# Side-chain changes in a minibinder against SasA

The target is the predicted cell-wall-anchored protein SasA (LPXTG motif) from Campylobacterales, possibly just one domain of it.

Target sequence: MFENCQNFDQPLDEWDVSSVESMYGMFQHCEYFDQPLDDWDVSSVKDMFCMFDGCKRFNQPLNDWDTSSVENMGCMFRDCSSFNQPLDNWDTSNVAKMGQMFSGCSRFNQNIDRWRISKVREAHSMFSGCDSLARRSRWYPD

Starting binder: NNYTEEERKILKEFLQKSIEELEKIKEKSKSSNLRSIIQFFINILREIVKKGESPDSLDSIRKIVEAHIKLFKAQLKKEQ

In silico complex, binder last:
């Protein structure tokens, strides 16, 4: 759909997203997007499905995001081939879907063993193509 | 995706209405940054209308467009 989105790379750091509940596909296929988003208040967001799917250049810190309301992280960083940022502080306790979340993240090598996965129902192919990942998370089935 | 004729009609009607709403948001905004980003998104939607199809499902397109409209409305509200 958003093949023409690949040139989008404009500053969004001062945007107020505190009332936003859905980031579904927000930057999908924005190949060159690499703007800081760490100051965004995402505490109301429930849906991050495919939020950065195909953002090949994206490598911004996100570890301070309050993810406690998020229910869907499926495909969130799919094909984010440059992405390698810590996410260990994320509260994943409400997440039901993580399928393909890091599929194609060839540089991703972060420890997310602390993530709470008790509600996760979908996690297929979560680390497919994570060529730099030294070890899959302890909670992830072989 | 290969859309049926009904799906193409649904897509066109949805996107045309969405573009109309986006134009209204853009016209109310005094921020050159917001107006430019909305116009960029409108142009993407117009290309999809012109082609009459997309590799994405109708449900995905609807969710993406609705999320963007709500995001842009939140920025417009902040200006006021």
């Amino acid at each position: 759909m958003f093949e023409n989105c690949q040139n989008f790379d404009q500053p969004l750091d001062e945007w107020d997203v505190s009332s936003v509940e859905s980031m579904y596909g927000m930057f999908q296929h924005c190949e060159y997007f690499d703007q800081p988003l760490d100051d965004w208040d995402v505490s109301s967001v429930k849906d991050m499905f495919c939020m950065f799917d195909g953002c090949k250049r994206f490598n911004q810190p996100l570890n301070d995001w309050d993810t406690s309301s998020v229910e869907n992280m499926g495909c969130m960083f799919r094909d984010c081939s440059s992405f390698n940022q810590p996410l260990d502080n994320w509260d994943t306790s409400n997440v039901a879907k993580m399928g393909q979340m890091f599929s194609g993240c060839s540089r991703f090598n972060q420890n997310i063993d602390r993530w709470r996965i008790s509600k996760v129902r979908e996690a297929h192919s979560m680390f497919s193509g994570c060529d730099s990942l030294a070890r899959r998370s302890r909670w992830y089935p072989d | 995706n290969n859309y049926t004729e009904e799906e193409r009609k649904i897509l066109k009607e949805f996107l045309q209405k969405s573009i109309e709403e986006l134009e209204k948001i853009k016209e109310k905004s005094k921020s050159s940054n917001l107006r430019s980003i909305i116009q960029f998104f409108i142009n993407i939607l117009r290309e999809i209308v012109k082609k009459g199809e997309s590799p994405d499902s109708l449900d995905s397109i609807r969710k993406i467009v609705e999320a963007h409209i709500k995001l842009f409305k939140a920025q417009l509200k902040k200006e006021q």

Every structure here is a computed model, and every binding outcome is a prediction drawn from such models, not a measurement.

## Around the target's Trp15 and Asp16

Were the binder to take on p.Ala74Gln, the predicted result would be a large loss of binding against the baseline, the best design so far. Ala74, in binder helix 3, only grazes the target's Asp16 and Ser19, whereas glutamine rests against Ser19. This closer contact does not explain the loss.

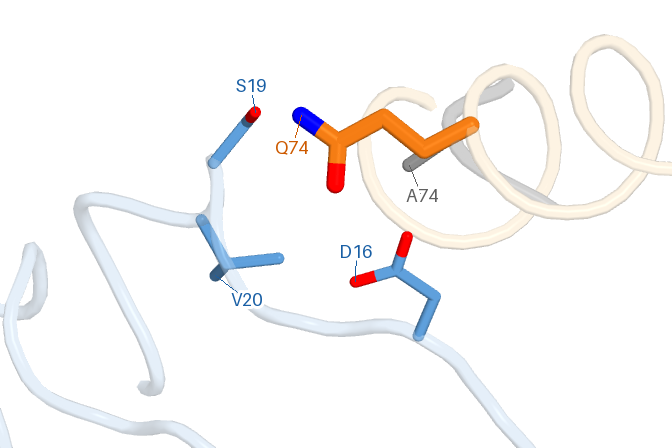
p.Ala74Gln beside target Asp16, Ser19 and Val20, with the old side chain gray, the new one orange and target residues blue. Dashes in these pictures mark polar contacts in a single prediction; the description keeps to bonds found in a majority of the models.

For p.Leu71Ala, the prediction is a steep drop in affinity. Leu71, also in helix 3, lies against the target's Trp15 and Met26, and with alanine the binder cannot be placed reliably. A methyl group probably leaves this hydrophobic space unfilled.

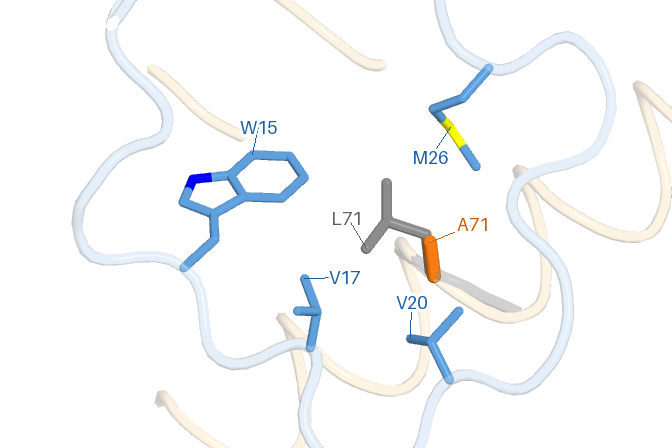
p.Leu71Ala, overlaid on the baseline's pose, near target Trp15, Val17, Val20 and Met26.

With p.Asn33Met, the binder is expected to bind far less avidly. Asn33, in helix 2, hydrogen-bonds to the target's Trp15. Methionine touches Trp15 and Gln10 but gives up that bond, which nonpolar contact apparently cannot replace. Binder Ile48 also loses touch with target Met1.

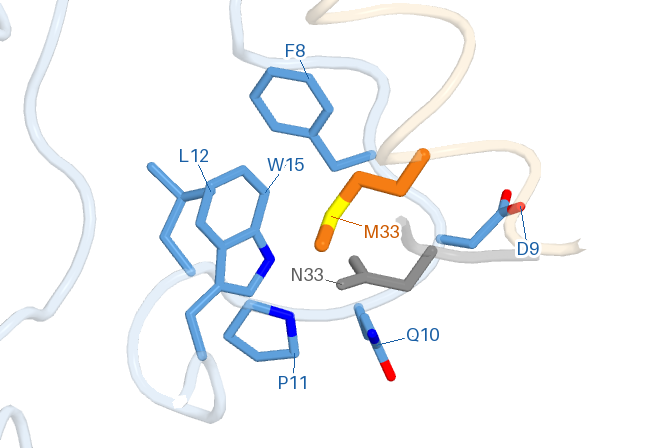
p.Asn33Met near target Phe8, Gln10, Pro11 and Trp15.

In mutant p.Ser36Gln+p.Ser54Tyr+p.Gln75Asn, modeled binding is greatly diminished. Binder position 36 still only brushes target Gln10. In the loop, Tyr54 trades serine's faint contact with target Met1 for contact with target Phe2 and a hydrogen bond to target Gln28, while binder Ile48 shifts from Met1 to Phe2. Asn75 keeps glutamine's contact with target Trp15 and its bond to the Asp16 backbone. These contacts leave the loss unexplained.

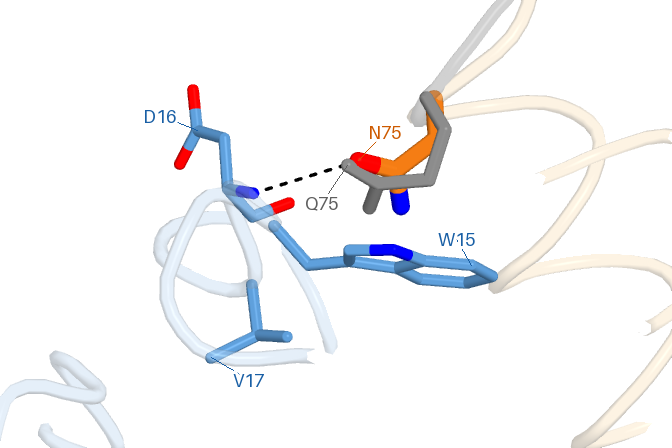
p.Gln75Asn beside target Trp15, Asp16 and Val17.

If p.Glu47His+p.Asp56Met+p.Gln75Leu is tested, it is predicted to come out far behind the baseline. Binder position 47 loses a marginal contact with target Asn4. Met56 and Leu75 still touch the target's Met1 and Trp15, respectively, but their side chains cannot make the old hydrogen bonds to the target's Met1 and Asp16 backbones. Binder Asn33 and Leu34 also let go of Trp15, and binder Phe40 of target Phe8. The missing bonds may matter, but neither is tested alone here.

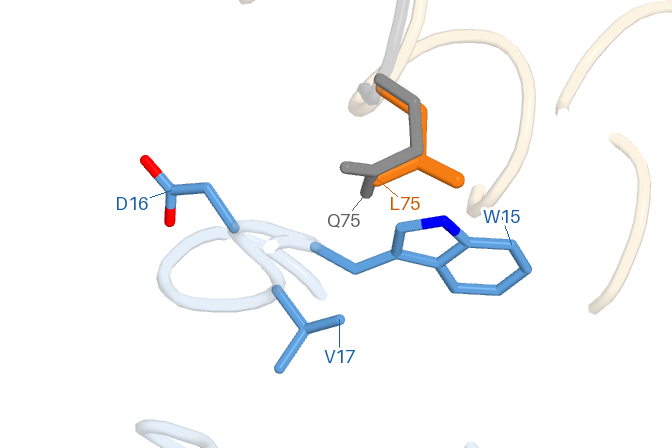
p.Gln75Leu beside target Trp15, Asp16 and Val17.

## The binder's loop and its flanking helices

For p.Pro55Lys, computed binding improves, and this mutant becomes the baseline. Pro55, in the loop between helices 2 and 3, sits against the target's Met1, while lysine just reaches the target's Glu3. A freer backbone or a positive charge near that acid could help, although so light a contact settles little.

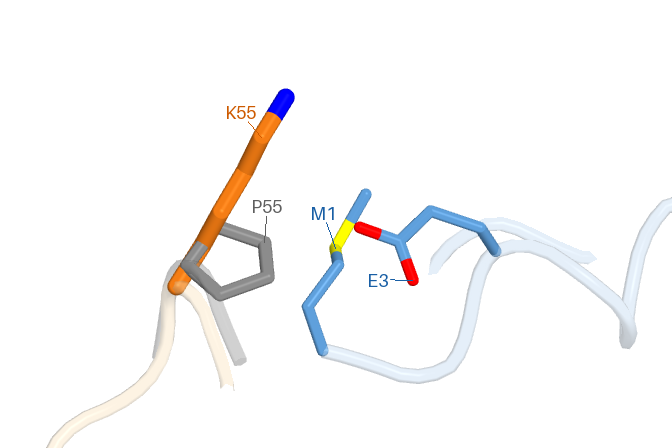
p.Pro55Lys near target Met1 and Glu3.

Were the binder to add p.Leu34Met+p.Ile48Met+p.Lys63Met, the modeled result would be a loss of binding. The methionines keep their predecessors' target partners: Trp15, Phe2 and Tyr24, respectively. Binder Ser36 even gains a hydrogen bond to target Gln10, and binder Ile37 a contact with target Leu12. Nothing in these contacts accounts for the decline.

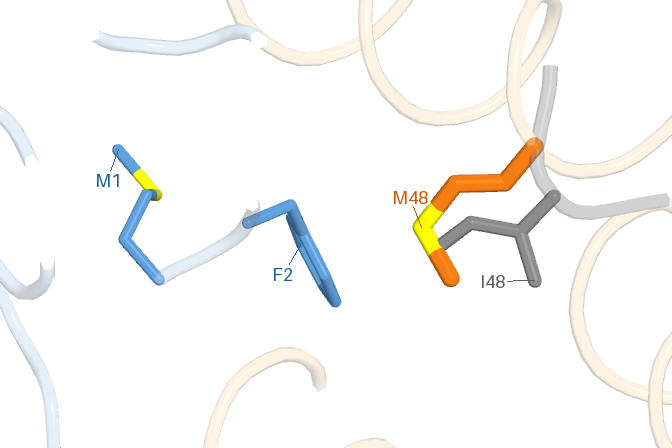
p.Ile48Met near target Met1 and Phe2.

The predicted outcome of p.Asp56Leu is a large loss of affinity. Asp56, in the binder's loop, touches the target's Met1 and hydrogen-bonds to its backbone. With leucine, no dependable complex emerges. Together with the earlier methionine mutant, this suggests that the position needs a polar group.

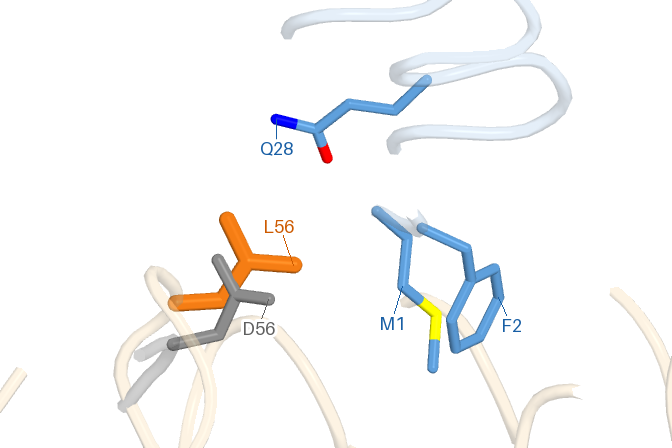
p.Asp56Leu near target Met1, Phe2 and Gln28.

With p.Ser60His+p.Ile61Gly+p.His68Phe, the binder is predicted to bind much less avidly. In baseline helix 3, Ser60 hydrogen-bonds to target Tyr24, Ile61 skims target Met1, and His68 lies against target Met26 and bonds to its backbone. The mutant's placement is uncertain. Glycine may destabilize the helix, and phenylalanine cannot make histidine's bond, but the three effects cannot be separated.

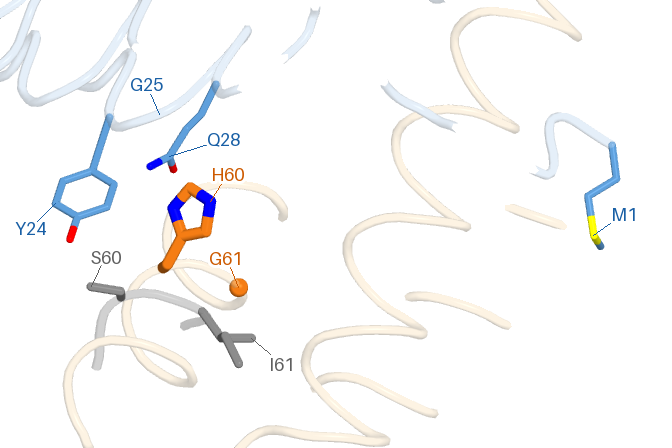
p.Ser60His and p.Ile61Gly near target Met1, Tyr24, Gly25 and Gln28.

In mutant p.Lys51Arg, predicted binding is diminished. Lys51, in binder helix 2, has no lasting target partner. Arginine makes glancing contact with target Glu3, while binder Ile44 loses target Asn4. That exchange may be unfavorable, even though the new contact pairs opposite charges.

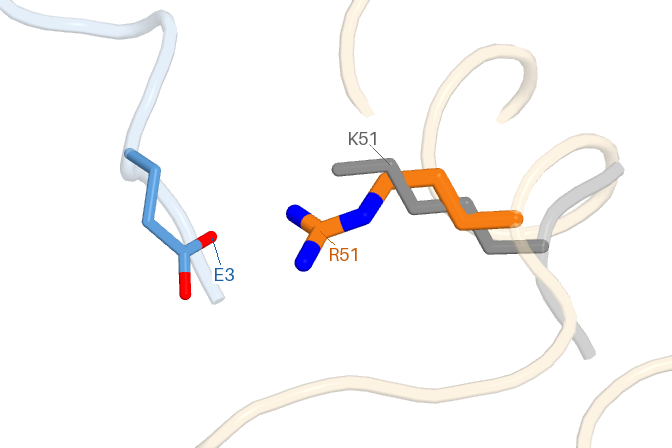
p.Lys51Arg near target Glu3.

## The central faces of helices 2 and 3

If p.Ile64Leu is modeled, it falls far behind the baseline. Ile64, in binder helix 3, fits against the target's Phe2 and Tyr24, and leucine leaves the binding mode unresolved. The two side chains have the same size but branch differently, so shape probably matters between these rings.

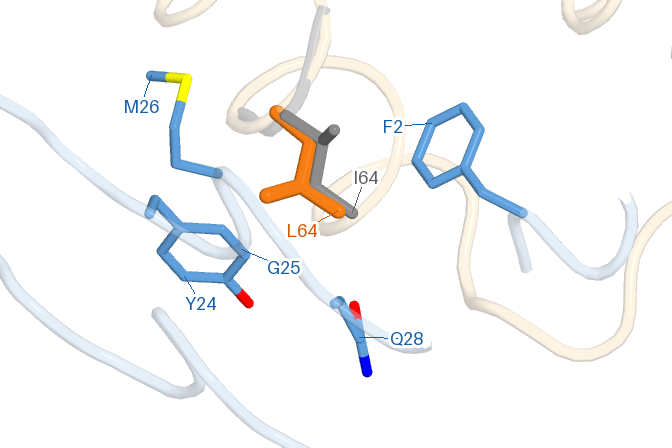
p.Ile64Leu, overlaid on the baseline's pose, near target Phe2, Tyr24, Met26 and Gln28.

For p.Phe41Gly, computed binding deteriorates sharply. Phe41, in binder helix 2, meets the target's Phe2, and the glycine mutant finds no convincing position on the target. Glycine removes the aromatic contact and may also loosen the helix.

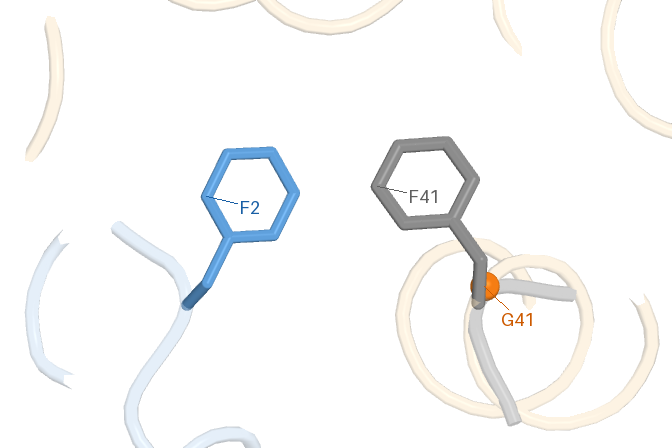
p.Phe41Gly, overlaid on the baseline's pose, near target Phe2.

Were the binder to take on p.Ala67Pro, a severe loss of binding would be expected. Ala67 nestles against the target's Ser22, whereas the proline mutant yields no trustworthy complex. Proline lacks the backbone NH that helices rely on, so it probably distorts helix 3.

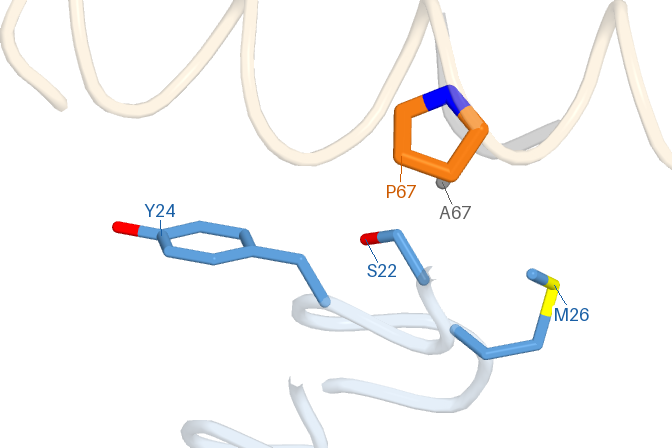
p.Ala67Pro, overlaid on the baseline's pose, near target Ser22, Tyr24 and Met26.

For p.Gln75Arg, the prediction is a major loss of affinity. Binder Gln75 lies against the target's Trp15 and bonds to the backbone of its Asp16. With arginine, the binder's position is in doubt despite that nearby acid. Asparagine and leucine also appear in mutants that fare poorly, so glutamine's length and amide may both matter, though only arginine is tested alone.

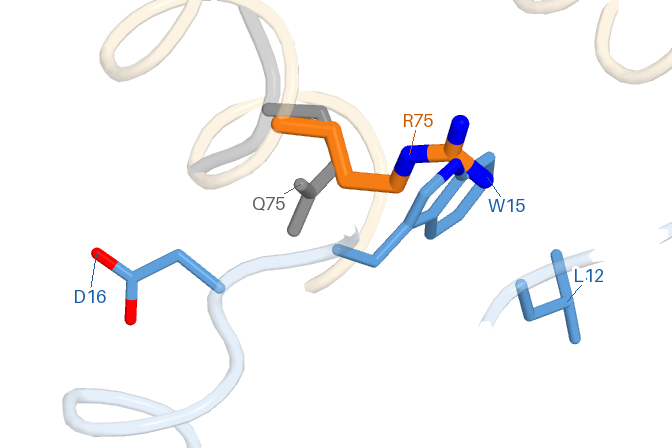
p.Gln75Arg, overlaid on the baseline's pose, near target Leu12, Trp15 and Asp16.

With p.Ile37Val, the binder is predicted to bind more avidly, and the change joins Lys55 in the baseline. Valine, in helix 2, keeps isoleucine's contacts with the target's Phe8, Gln10 and Trp15. Being one carbon smaller, it may fit more comfortably, but the unchanged partners offer no direct explanation.

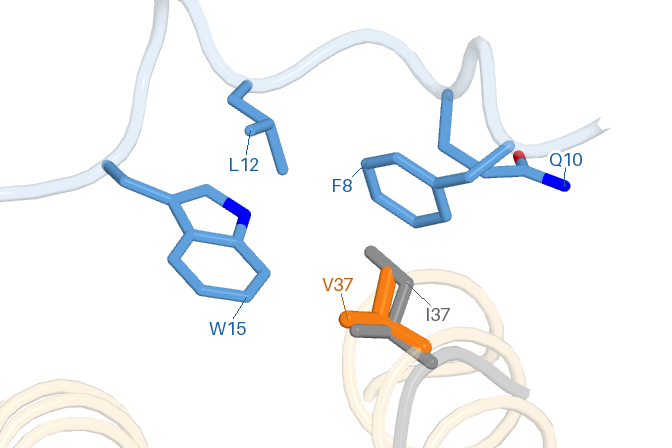
p.Ile37Val among target Phe8, Gln10, Leu12 and Trp15.

## The edges near the target's Tyr24 and Glu3

In mutant p.Leu34Phe+p.Lys51Asn+p.Lys63Arg, modeled binding is much diminished. Phe34 and Arg63 retain the old contacts with the target's Trp15 and Tyr24, respectively, and position 51 still has no stable partner. Binder Lys55 settles against target Glu3, but binder Asn33 loses its bond to Trp15. The bulkier Phe34 might displace its neighbor, although no change is isolated.

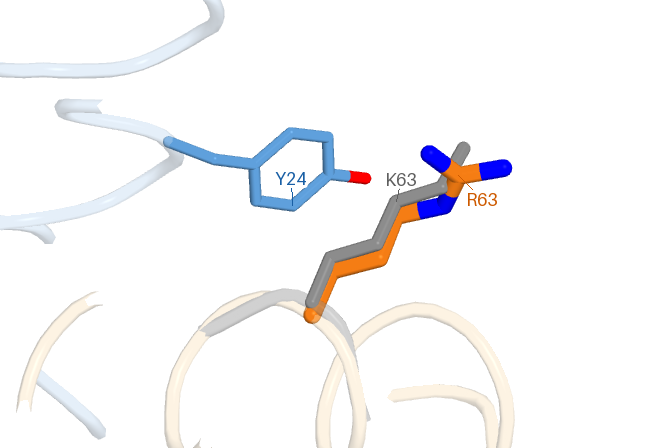
p.Lys63Arg beside target Tyr24.

If p.Lys55Arg is tested, it is predicted to come out about level with the baseline, so lysine stays. Arginine turns the loop's faint contact with target Glu3 into a salt bridge. Such pairs often gain little at an interface edge, where water competes for both charges.

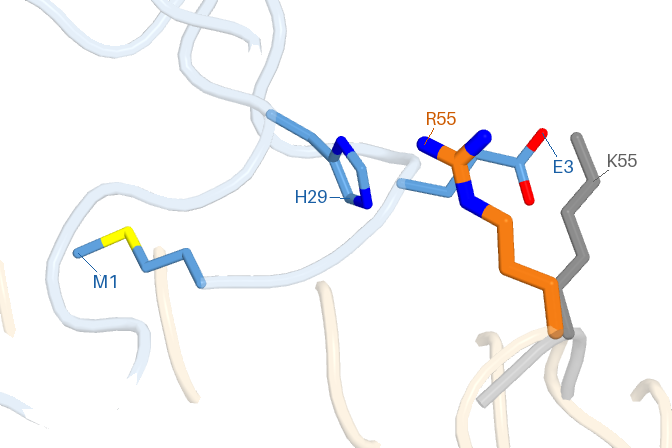
p.Lys55Arg near target Met1, Glu3 and His29.

For p.Lys28Gln+p.Ser60His+p.Lys70Glu, computed binding improves, and all three changes are kept. Binder position 28, in helix 1, makes no persistent target contact before or after. His60 preserves serine's hydrogen bond to target Tyr24, adds one to target Gln28, and lies against the target's Tyr24 and Phe49. Where Lys70 has no regular partner, Glu70 touches target Val20 and bonds to the backbone of target Glu21. Both helix 3 changes widen the interface, but neither can take sole credit. His60 also appears in the poorly scoring mutant with Gly61 and Phe68, so its context evidently matters.

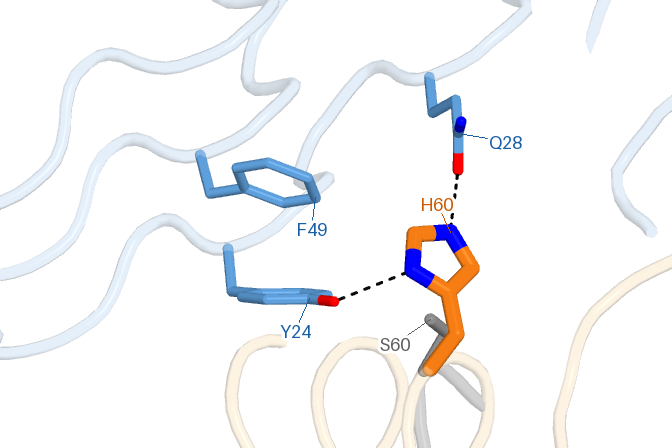
p.Ser60His among target Tyr24, Gln28 and Phe49.

## The whole interface

The best design is p.Lys28Gln+p.Ile37Val+p.Pro55Lys+p.Ser60His+p.Lys70Glu. It is predicted to bind far better than the starting binder, and its interface is modeled with confidence.

Final binder: NNYTEEERKILKEFLQKSIEELEKIKEQSKSSNLRSVIQFFINILREIVKKGESKDSLDHIRKIVEAHIELFKAQLKKEQ

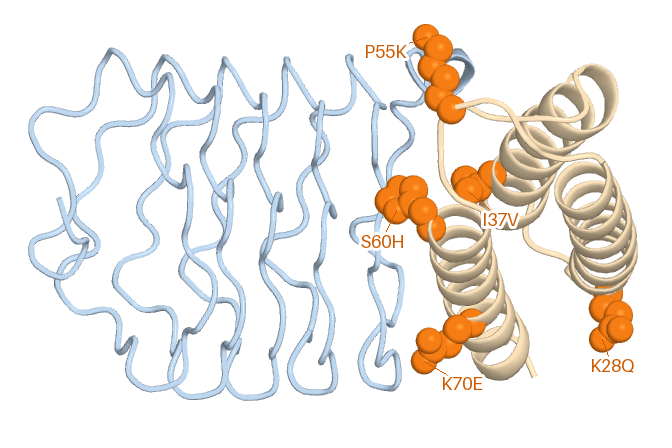
The final complex, with the target pale blue, the binder pale orange and side chains that differ from the start as orange spheres.

The predictions favor a closely fitted hydrophobic center. On the binder, that means aromatic Phe41 and β-branched Ile64 against target Phe2, Leu71 against target Trp15 and Met26, and compact Val37 by target Phe8 and Trp15. Binder Phe40, Ile44 and Phe72 add to this surface, but their alternatives are untested.

Around that center, the models favor polar side chains that make hydrogen bonds: binder Asn33 to target Trp15, and binder Asp56 and Gln75 to the target's Met1 and Asp16 backbones. Binder His68, bonded to the target's Met26 backbone, and His60 and Glu70 at the rim have support only from combined changes. Lysine and arginine serve about equally at binder position 55.

The predictions disfavor stripping down central side chains, replacing hydrogen-bonding groups with nonpolar ones, putting glycine or proline in the contact helices, and enlarging binder Ala74 to glutamine. An added contact or salt bridge does not by itself mean stronger predicted binding.